# Reshaping a minibinder against a DUF222 protein

The target, a DUF222 domain-containing protein from Actinomycetes: MDTAEIDAAYRNLLSIAESIAAPNERSLVDWTLSHIALSDRILAGTARDVLAGVPPVVDNRSAMDDATITALIASTSHDQRVDMVRRNAADLASAIRAIPARAAATPVLLRLVDREGRSLPEQCLPWSDLVELRATEHIPGHAARLATHSHRPS

The starting minibinder, 65 residues long: MSDEEQAKRLFARFLYVLQEPDYSEEEIRATFEAWLASIDPRYRPLLRRAFEAYLERRRERRRRR

Modelled complex:
């Protein structure tokens, strides 16, 4: 499967993240990079399952879990998290490229939780939809929120 | 694929993107309306129904803590 669009989305996200000098409170940037790094691993695992013919599932709990994200932030620097996303995105892109066109429509079960840890309704999407959404919506959405990030007036 | 099946796929795509923390109901609704404007009008009534059901379940979860 082609990765040109997803690769471009990550380059833009990382360019914005690198431009944010360590502000006094970086809670949005730190969360965003940690969440993406973890969700990259989840999607790369899902991609390997699609390739292997294993029924694929996206379970986002670890990428939404406050304790997991807090521990990741506490054990890494901003630059290390940027590098982690860069490496994980490259691994994900590699896994996507390995998937033949005939497997692109493989149904993927979505077990999603919201920020409060509560399950959303069970959903199913073809793998190709998840790749497209990563490239056109999910990563660009994070990039846009980082670009417009500002403190509330007080 | 029926209109109902396609609307379910479209709403699943919307929910997948809407994993973000700290959105108010106002922000979720604004995001939905902007997204819905790009969707084929034939699906909009089905998607509005799905969205209002999602918001009601979300309100119920928040009230119960």
């Amino acid at each position: 499967m082609d990765t040109a669009e997803i690769d471009a989305a990550y380059r833009n996200l990382l360019s914005i993240a690198e431009s944010i000098a360590a502000p006094n409170e970086r809670s949005l940037v730190d969360w965003t990079l940690s969440h993406i790094a973890l969700s990259d691993r989840i999607l790369a695992g899902t991609a390997r399952d699609v390739l292997a013919g294993v029924p694929p599932v996206v379970d986002n709990r670890s990428a939404m879990d406050d304790a997991t994200i807090t521990a990741l932030i506490a054990s890494t620097s901003h630059d290390q998290r940027v590098d982690m996303v860069r490496r994980n995105a490259a691994d994900l892109a590699s896994a996507i490229r390995a998937i033949p066109a005939r497997a692109a429509a493989t149904p993927v079960l979505l077990r999603l939780v919201d920020r409060e840890g509560r399950s959303l309704p069970e959903q199913c999407l073809p793998w190709s939809d998840l790749v497209e959404l990563r490239a056109t919506e999910h990563i660009p959405g994070h990039a846009a929120r980082l670009a417009t990030h500002s403190h509330r007036p007080s | 694929m029926s209109d109902e099946e396609q609307a379910k796929r479209l709403f699943a795509r919307f929910l997948y993107v809407l994993q973000e923390p700290d959105y108010s109901e106002e922000e979720i609704r604004a995001t939905f309306e902007a997204w819905l404007a790009s969707i084929d009008p034939r699906y909009r009534p089905l998607l509005r129904r799905a969205f209002e059901a999602y918001l009601e379940r979300r309100r119920e979860r928040r009230r119960r803590r």

The site on the target combined a hydrophobic patch (Leu110, Leu112, Leu125, Leu130, Leu133), an acidic edge (Asp129, Glu132), a polar region around His142 and Arg145, and a loop running from Leu112 to Pro121. The binder's first helix laid Ala12 and Tyr16 on the patch and paired Arg9 and Arg13 with the acidic edge, while its third helix met the loop.

All structures and binding outcomes here were predicted computationally, and none was measured. At each step, a script made mutations in the best design so far, called the template.

## Step 1. Gln19Leu, Glu20Lys

Gln19Leu with Glu20Lys was predicted to weaken binding, so the template stayed. Leu19 settled against target Leu112, but Lys20 gave up the glutamate's hydrogen bond to target His142 and brought a positive charge near target Arg145. That repulsion may have outweighed the added packing.

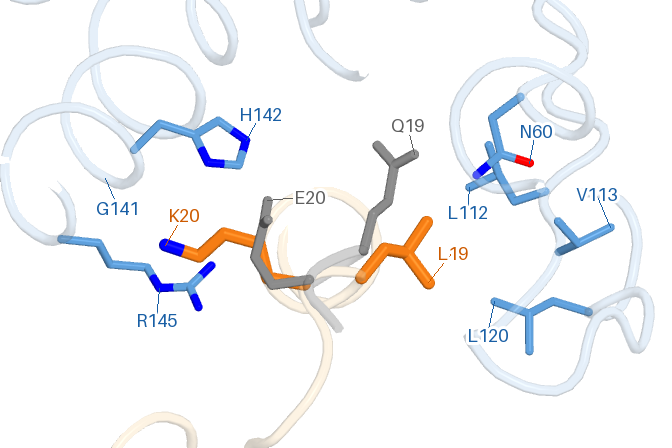
Gln19Leu and Glu20Lys, with old side chains gray and new ones orange, beside target Leu112, His142 and Arg145 in blue. These views use one predicted model apiece and draw its polar contacts as dashes; a bond that most other predictions lack is treated as absent in the text.

## Step 2. Glu20Gln, Tyr23Phe, Arg57Lys, Arg62Lys

With Glu20Gln, Tyr23Phe, Arg57Lys and Arg62Lys, predicted affinity fell sharply, and none was kept. The variant could not be placed reliably on the target. It lacked the charge of Glu20, which had bonded to target His142, and the hydroxyl of Tyr23, a residue that had bonded to target Arg145. Either loss could have mattered, as could the two lysines.

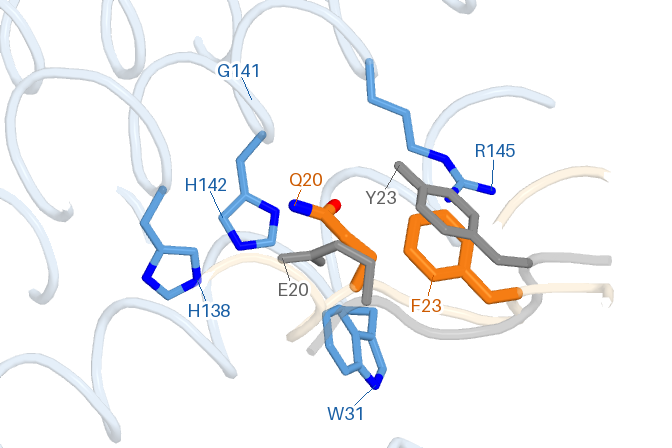
Glu20Gln and Tyr23Phe near target His138, His142 and Arg145.

## Step 3. Glu20Asp, Arg62Thr, Arg65Lys

Glu20Asp, Arg62Thr and Arg65Lys were expected to enhance affinity, and the variant became the template. Where Glu20 had bonded to target His142, Asp20 hydrogen-bonded to target His35 and His138 and, through its backbone, to target Arg115. The shorter acid probably fitted the histidines better, though it was not tested alone.

Thr62 exchanged a salt bridge with target Glu116 for a hydrogen bond to target Arg118, while Lys65 made no lasting contact. Binder Leu15, Gln19 and Tyr54 also gained packing along the target loop.

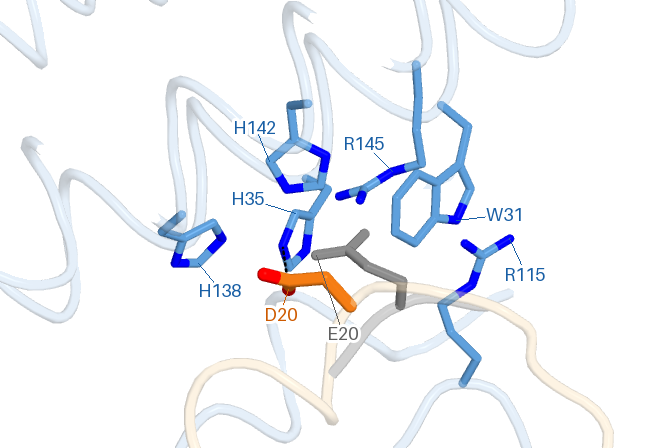
Glu20Asp among target His35, Arg115, His138 and His142.

## Step 4. Leu15Phe, Val17Ile, Asp20Glu, Arg58Asn

The variant carrying Leu15Phe, Val17Ile, Asp20Glu and Arg58Asn was predicted to bind far worse and was dropped. Glu20 formed a salt bridge with target Arg145 but lost the aspartate's bonds to target His35, His138 and Arg115, apparently a poor trade. Phe15 shifted to target Leu120, Ile17 reached target Leu133, and Asn58 bonded to target Arg118.

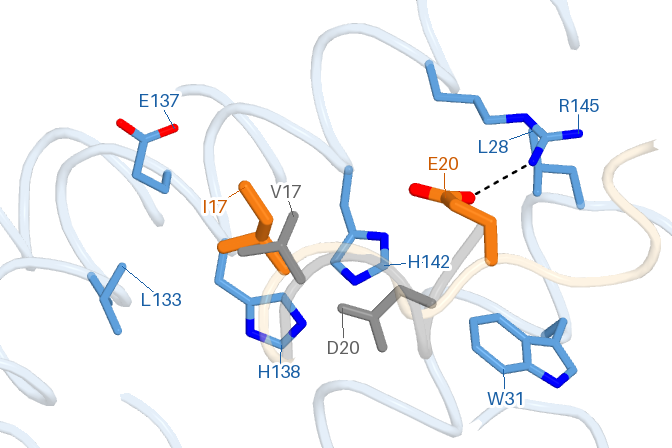
Asp20Glu and Val17Ile near target Leu133, His142 and Arg145, with the old binder laid onto the new pose.

## Step 5. Ala12Ile, Asp22Glu

Ala12Ile and Asp22Glu were predicted to diminish binding greatly, leaving the template unchanged. No dependable pose emerged. Ala12 had sat against target Gln123 and Leu125, where a branched side chain may not fit, although lengthening the acid near target Glu116 could also have contributed.

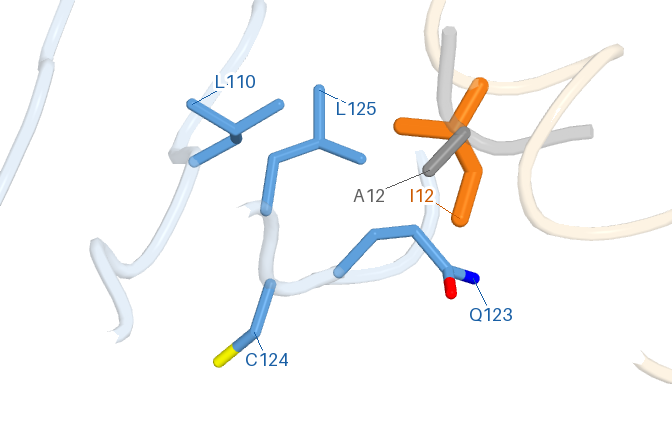
Ala12Ile beside target Leu110, Gln123 and Leu125.

## Step 6. Val17Ile, Arg57Lys, Arg58Trp

Predicted affinity fell with Val17Ile, Arg57Lys and Arg58Trp, and they were discarded. Ile17 added contact with target Leu133, but Trp58 lost the arginine's packing against target Arg118, and binder Tyr54 left target Leu120. Position 57 had no stable partner before or after. A looser hold on the target loop is a plausible cause.

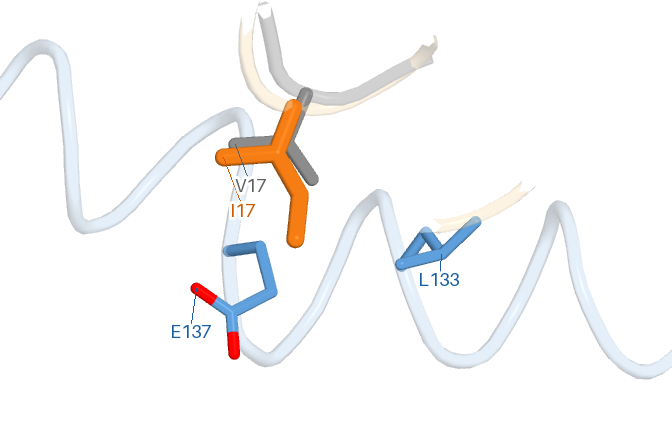
Val17Ile beside target Leu133 and Glu137.

## Step 7. Arg9His, Gln19Tyr, Asp22Gln

Arg9His, Gln19Tyr and Asp22Gln were expected to reduce affinity substantially, so the template held. His9 offered target Asp129 a hydrogen bond in place of a salt bridge. Tyr19 lay against target Leu112 and Leu120 without the glutamine's bond to target Asn60. Gln22 still touched target Arg115, but binder Asp20 lost its backbone bond to that residue. The polar losses probably exceeded the gains.

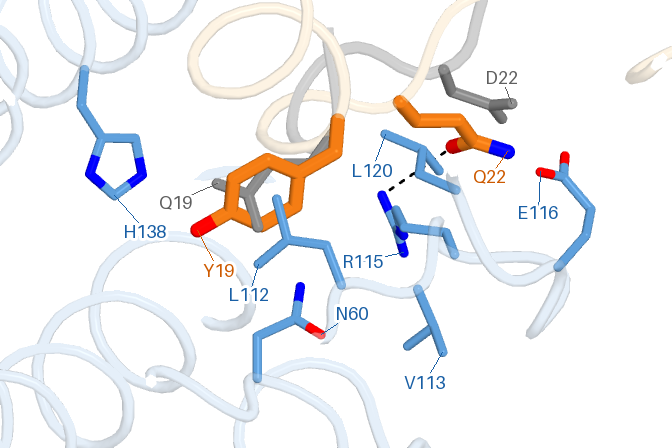
Gln19Tyr and Asp22Gln near target Asn60, Leu112, Arg115 and Leu120.

## Step 8. Lys8Glu, Arg13Leu, Gln19Ile, Tyr54Phe

Together, Lys8Glu, Arg13Leu, Gln19Ile and Tyr54Phe were predicted to weaken binding severely and were set aside. The modelled complex was too uncertain to read. Arg13 had lain across target Leu125 and Leu133 while forming salt bridges with target Asp129 and Glu132. Leucine cannot supply that charge, which may explain part of the loss.

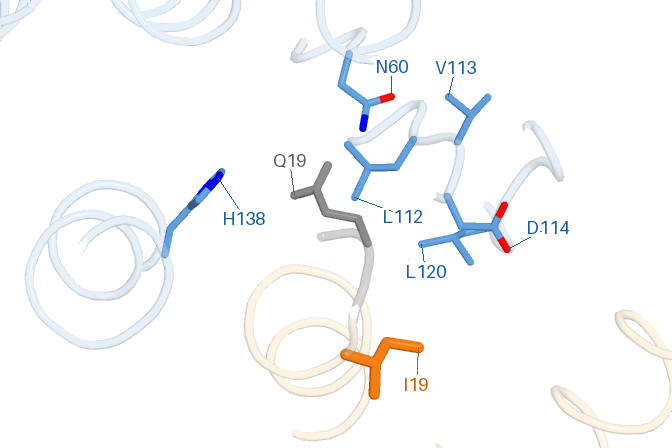
Gln19Ile near target Asn60, Leu112 and Leu120, with the variant laid onto the template's pose.

## Step 9. Gln19Asn, Thr62Tyr

With Gln19Asn and Thr62Tyr, the design was predicted to bind worse, and neither was retained. Asn19 bonded to the backbone of target Val113 instead of engaging target Asn60 and Leu112. Tyr62 only grazed target Glu116, forfeiting the threonine's bond to target Arg118. Binder Leu15 and Asp20 lost contacts too, suggesting poorer seating against the loop.

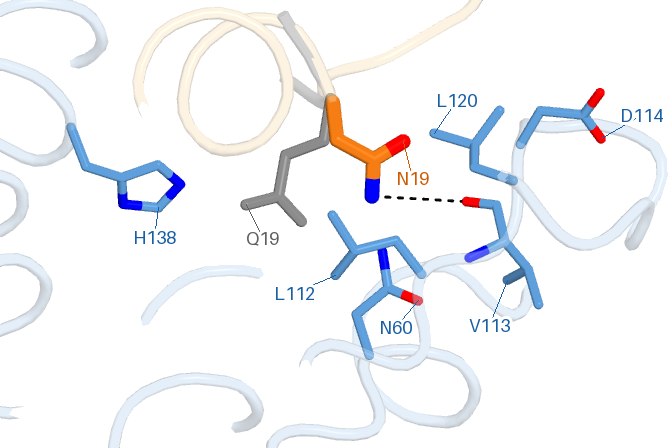
Gln19Asn beside target Asn60, Leu112 and Val113.

## Step 10. Arg13Leu, Pro21Ile

Predicted affinity fell steeply with Arg13Leu and Pro21Ile, and the template remained. No convincing bound arrangement was found. Pro21 had rested on target Arg145, but the likelier cost was again the removal of Arg13's salt bridges to the target's acidic edge.

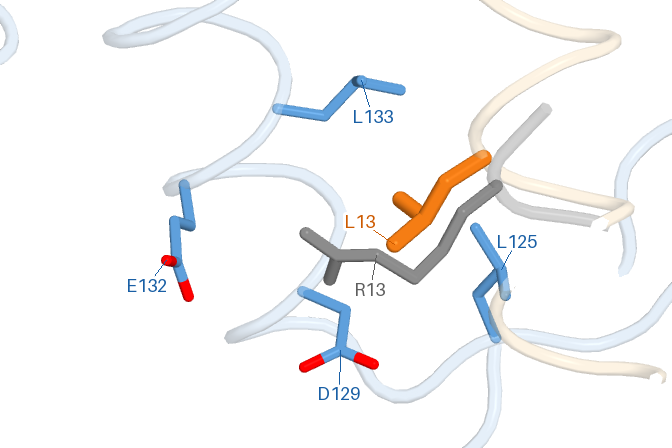
Arg13Leu with target Leu125, Asp129, Glu132 and Leu133.

## Step 11. Tyr16Gly, Val17Arg, Pro21Trp

Tyr16Gly, Val17Arg and Pro21Trp were expected to reduce affinity greatly and went no further. The variant's placement was unreliable. Glycine removed the ring that had covered target Leu112, Leu130 and Leu133, and it tends to destabilize helices. The bulkier residues at binder positions 17 and 21 may have added strain.

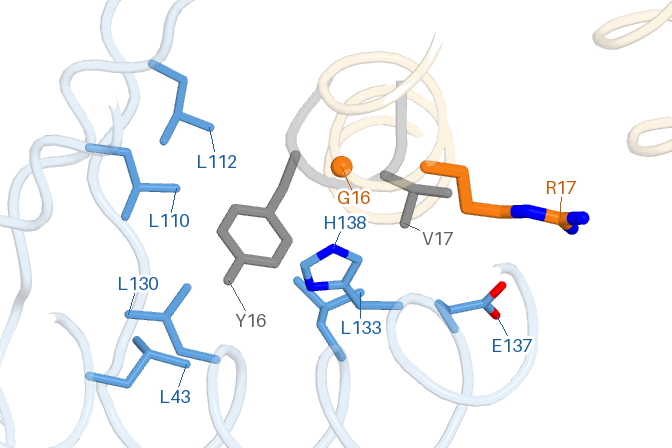
Tyr16Gly and Val17Arg near target Leu112, Leu130, Leu133 and Glu137.

## Step 12. Arg57His, Arg61Glu

Arg57His and Arg61Glu were predicted to strengthen binding, and both entered the template. Unlike the disengaged Arg57, His57 rested on target Pro121 and hydrogen-bonded to the backbone of target Ser119. Glu61 bonded to that backbone too, while preserving contact with target Arg118. These bonds, and perhaps less positive charge beside that arginine, seem to have outweighed binder Tyr54's lost contact with target Leu120.

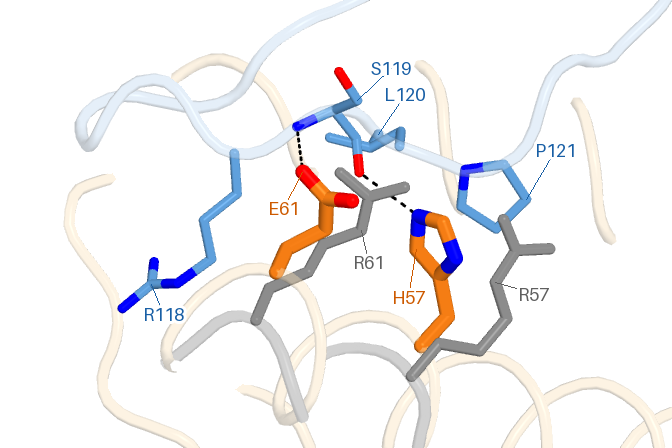
Arg57His and Arg61Glu along target Arg118, Ser119 and Pro121.

## Step 13. Asp20Glu, His57Arg, Thr62Arg

The reversions Asp20Glu, His57Arg and Thr62Arg were predicted to diminish binding sharply and were rejected. Glu20 kept the hydrogen bonds to the target histidines, but binder positions 19 and 20 lost their backbone bonds to target Arg115. Arg57 gave up the bond to target Ser119, and Arg62 replaced a bond to target Arg118 with a like charge. The damage appeared to center on the target loop.

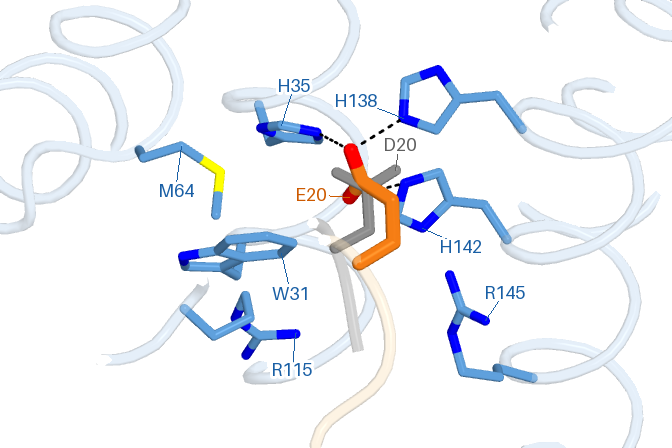
Asp20Glu among target His35, Arg115, His138 and His142.

## Step 14. Ala12Met, Arg13Pro, Tyr16Phe, Arg58Met

A variant with Ala12Met, Arg13Pro, Tyr16Phe and Arg58Met was predicted to bind much worse, so the template stood. Without a trustworthy pose, its contacts were unknown. Pro13 removed the arginine's charge and probably distorted the first helix, while Met12 may have crowded target Gln123 and Leu125. The individual effects could not be separated.

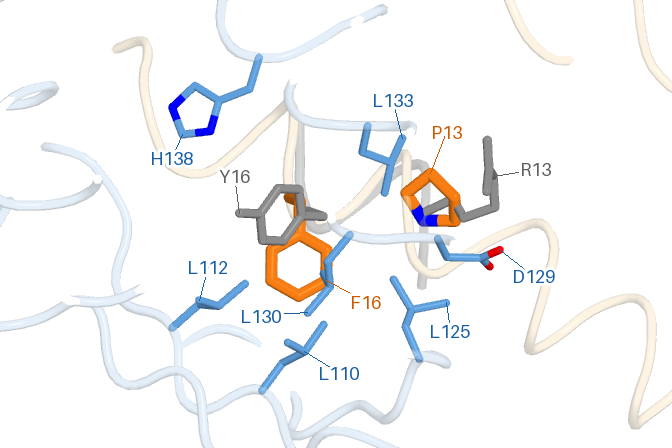
Tyr16Phe and Arg13Pro near target Leu112, Asp129 and Leu133, with the variant laid onto the template's pose.

## Step 15. Tyr16Ile, Gln19Met, Asp20Gln

Tyr16Ile, Gln19Met and Asp20Gln were expected to reduce affinity and were not adopted. Ile16 touched target Leu110 and Leu133 but missed target Leu112 and Leu130, which the ring had reached. Met19 packed without the glutamine's hydrogen bonds, and Gln20 lost the bonds to target His35 and Arg115. Any of these losses could have contributed.

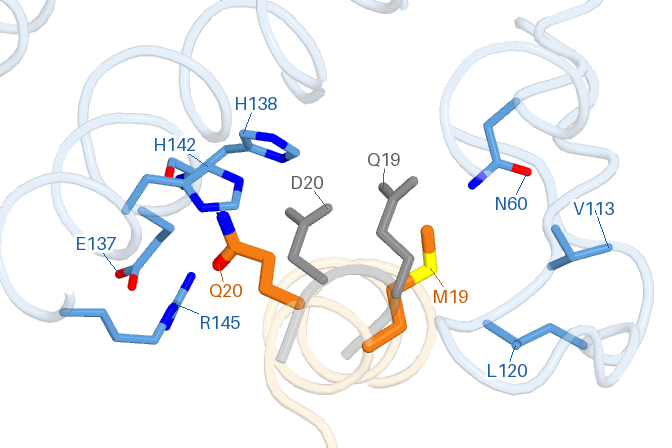
Asp20Gln and Gln19Met near target Asn60, Leu120, His138 and His142.

## Step 16. Arg13His, Val17Tyr, Gln19Asn, Tyr54Ile

After Arg13His, Val17Tyr, Gln19Asn and Tyr54Ile, predicted affinity fell a long way, and the template was kept. The binder's position could not be resolved with confidence. Histidine, shorter than arginine and mostly neutral, probably could not bridge target Asp129 and Glu132. Tyr17 may also have been too large beside target Glu137.

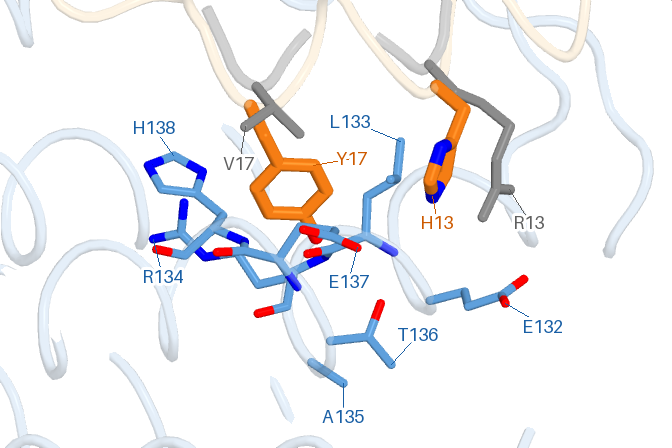
Arg13His and Val17Tyr near target Glu132, Leu133 and Glu137, with the variant laid onto the template's pose.

## Step 17. Tyr16Phe, Gln19Ala, Pro21Tyr, Lys65Arg

Tyr16Phe, Gln19Ala, Pro21Tyr and Lys65Arg were predicted to boost binding, giving a new template. Phe16 kept target Leu112 and Leu130 and exchanged target Leu133 for Val58, Leu110 and His138, perhaps because a ring without a hydroxyl suited this largely nonpolar patch. Its presence in step 14 suggests that the accompanying mutations drove that loss.

Tyr21 lay against target His142 and Arg145, where proline had made little contact. Arg65 bonded to the backbone of target Glu116 and touched target Gly117. Ala19 surrendered the glutamine's hydrogen bonds, so it may simply have been tolerated.

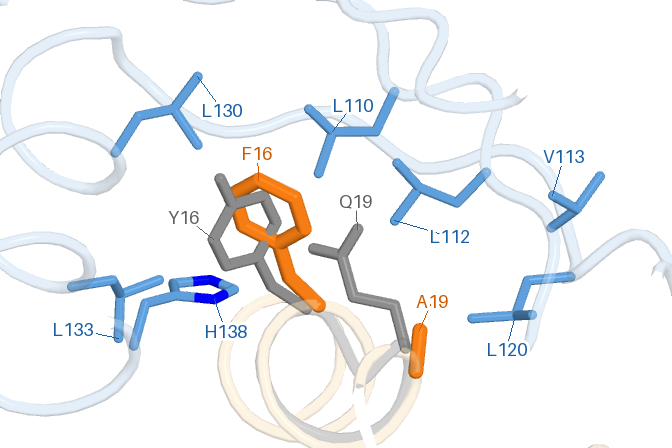
Tyr16Phe and Gln19Ala near target Leu110, Leu112, Leu130 and His138.

## The resulting design

The best design overall came from step 17: MSDEEQAKRLFARFLFVLADYDYSEEEIRATFEAWLASIDPRYRPLLRRAFEAYLEHRREETRRR

It carried Tyr16Phe, Gln19Ala, Glu20Asp, Pro21Tyr, Arg57His, Arg61Glu and Arg62Thr. Its interface was modelled confidently, and it was predicted to bind far better than the start.

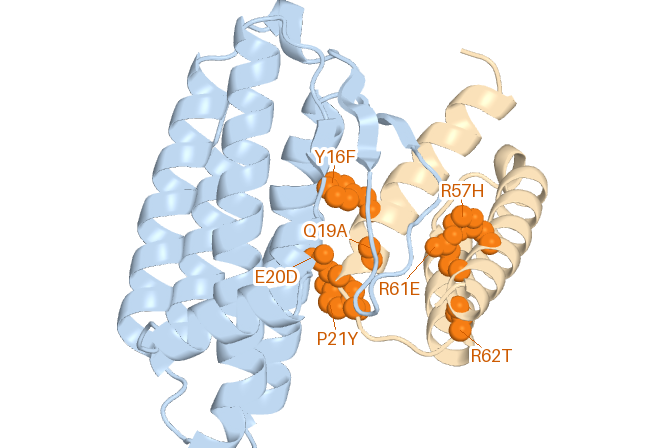
The whole complex, with the target pale blue, the binder pale orange and side chains that differ from the start as orange spheres.

## What this target wants

Because mutations always came in groups, these preferences are inferences. On the binder's first helix, the predictions favor arginines at 9 and 13 facing the target's acidic edge, a small residue at 12, valine at 17, and an aromatic ring at 16 on the leucine patch. Aspartate suits position 20, reaching the target histidines while its backbone bonds to target Arg115, and tyrosine at 21 can extend the packing.

On the third helix, the predictions favor hydrogen-bonding partners for the target loop, such as His57, Glu61 and Thr62, with Arg65 just beyond. They argue against replacing binder Arg13, putting glycine or proline in the first helix, adding hydrophobic bulk at 12 or 19, and using a longer or positively charged side chain at 20.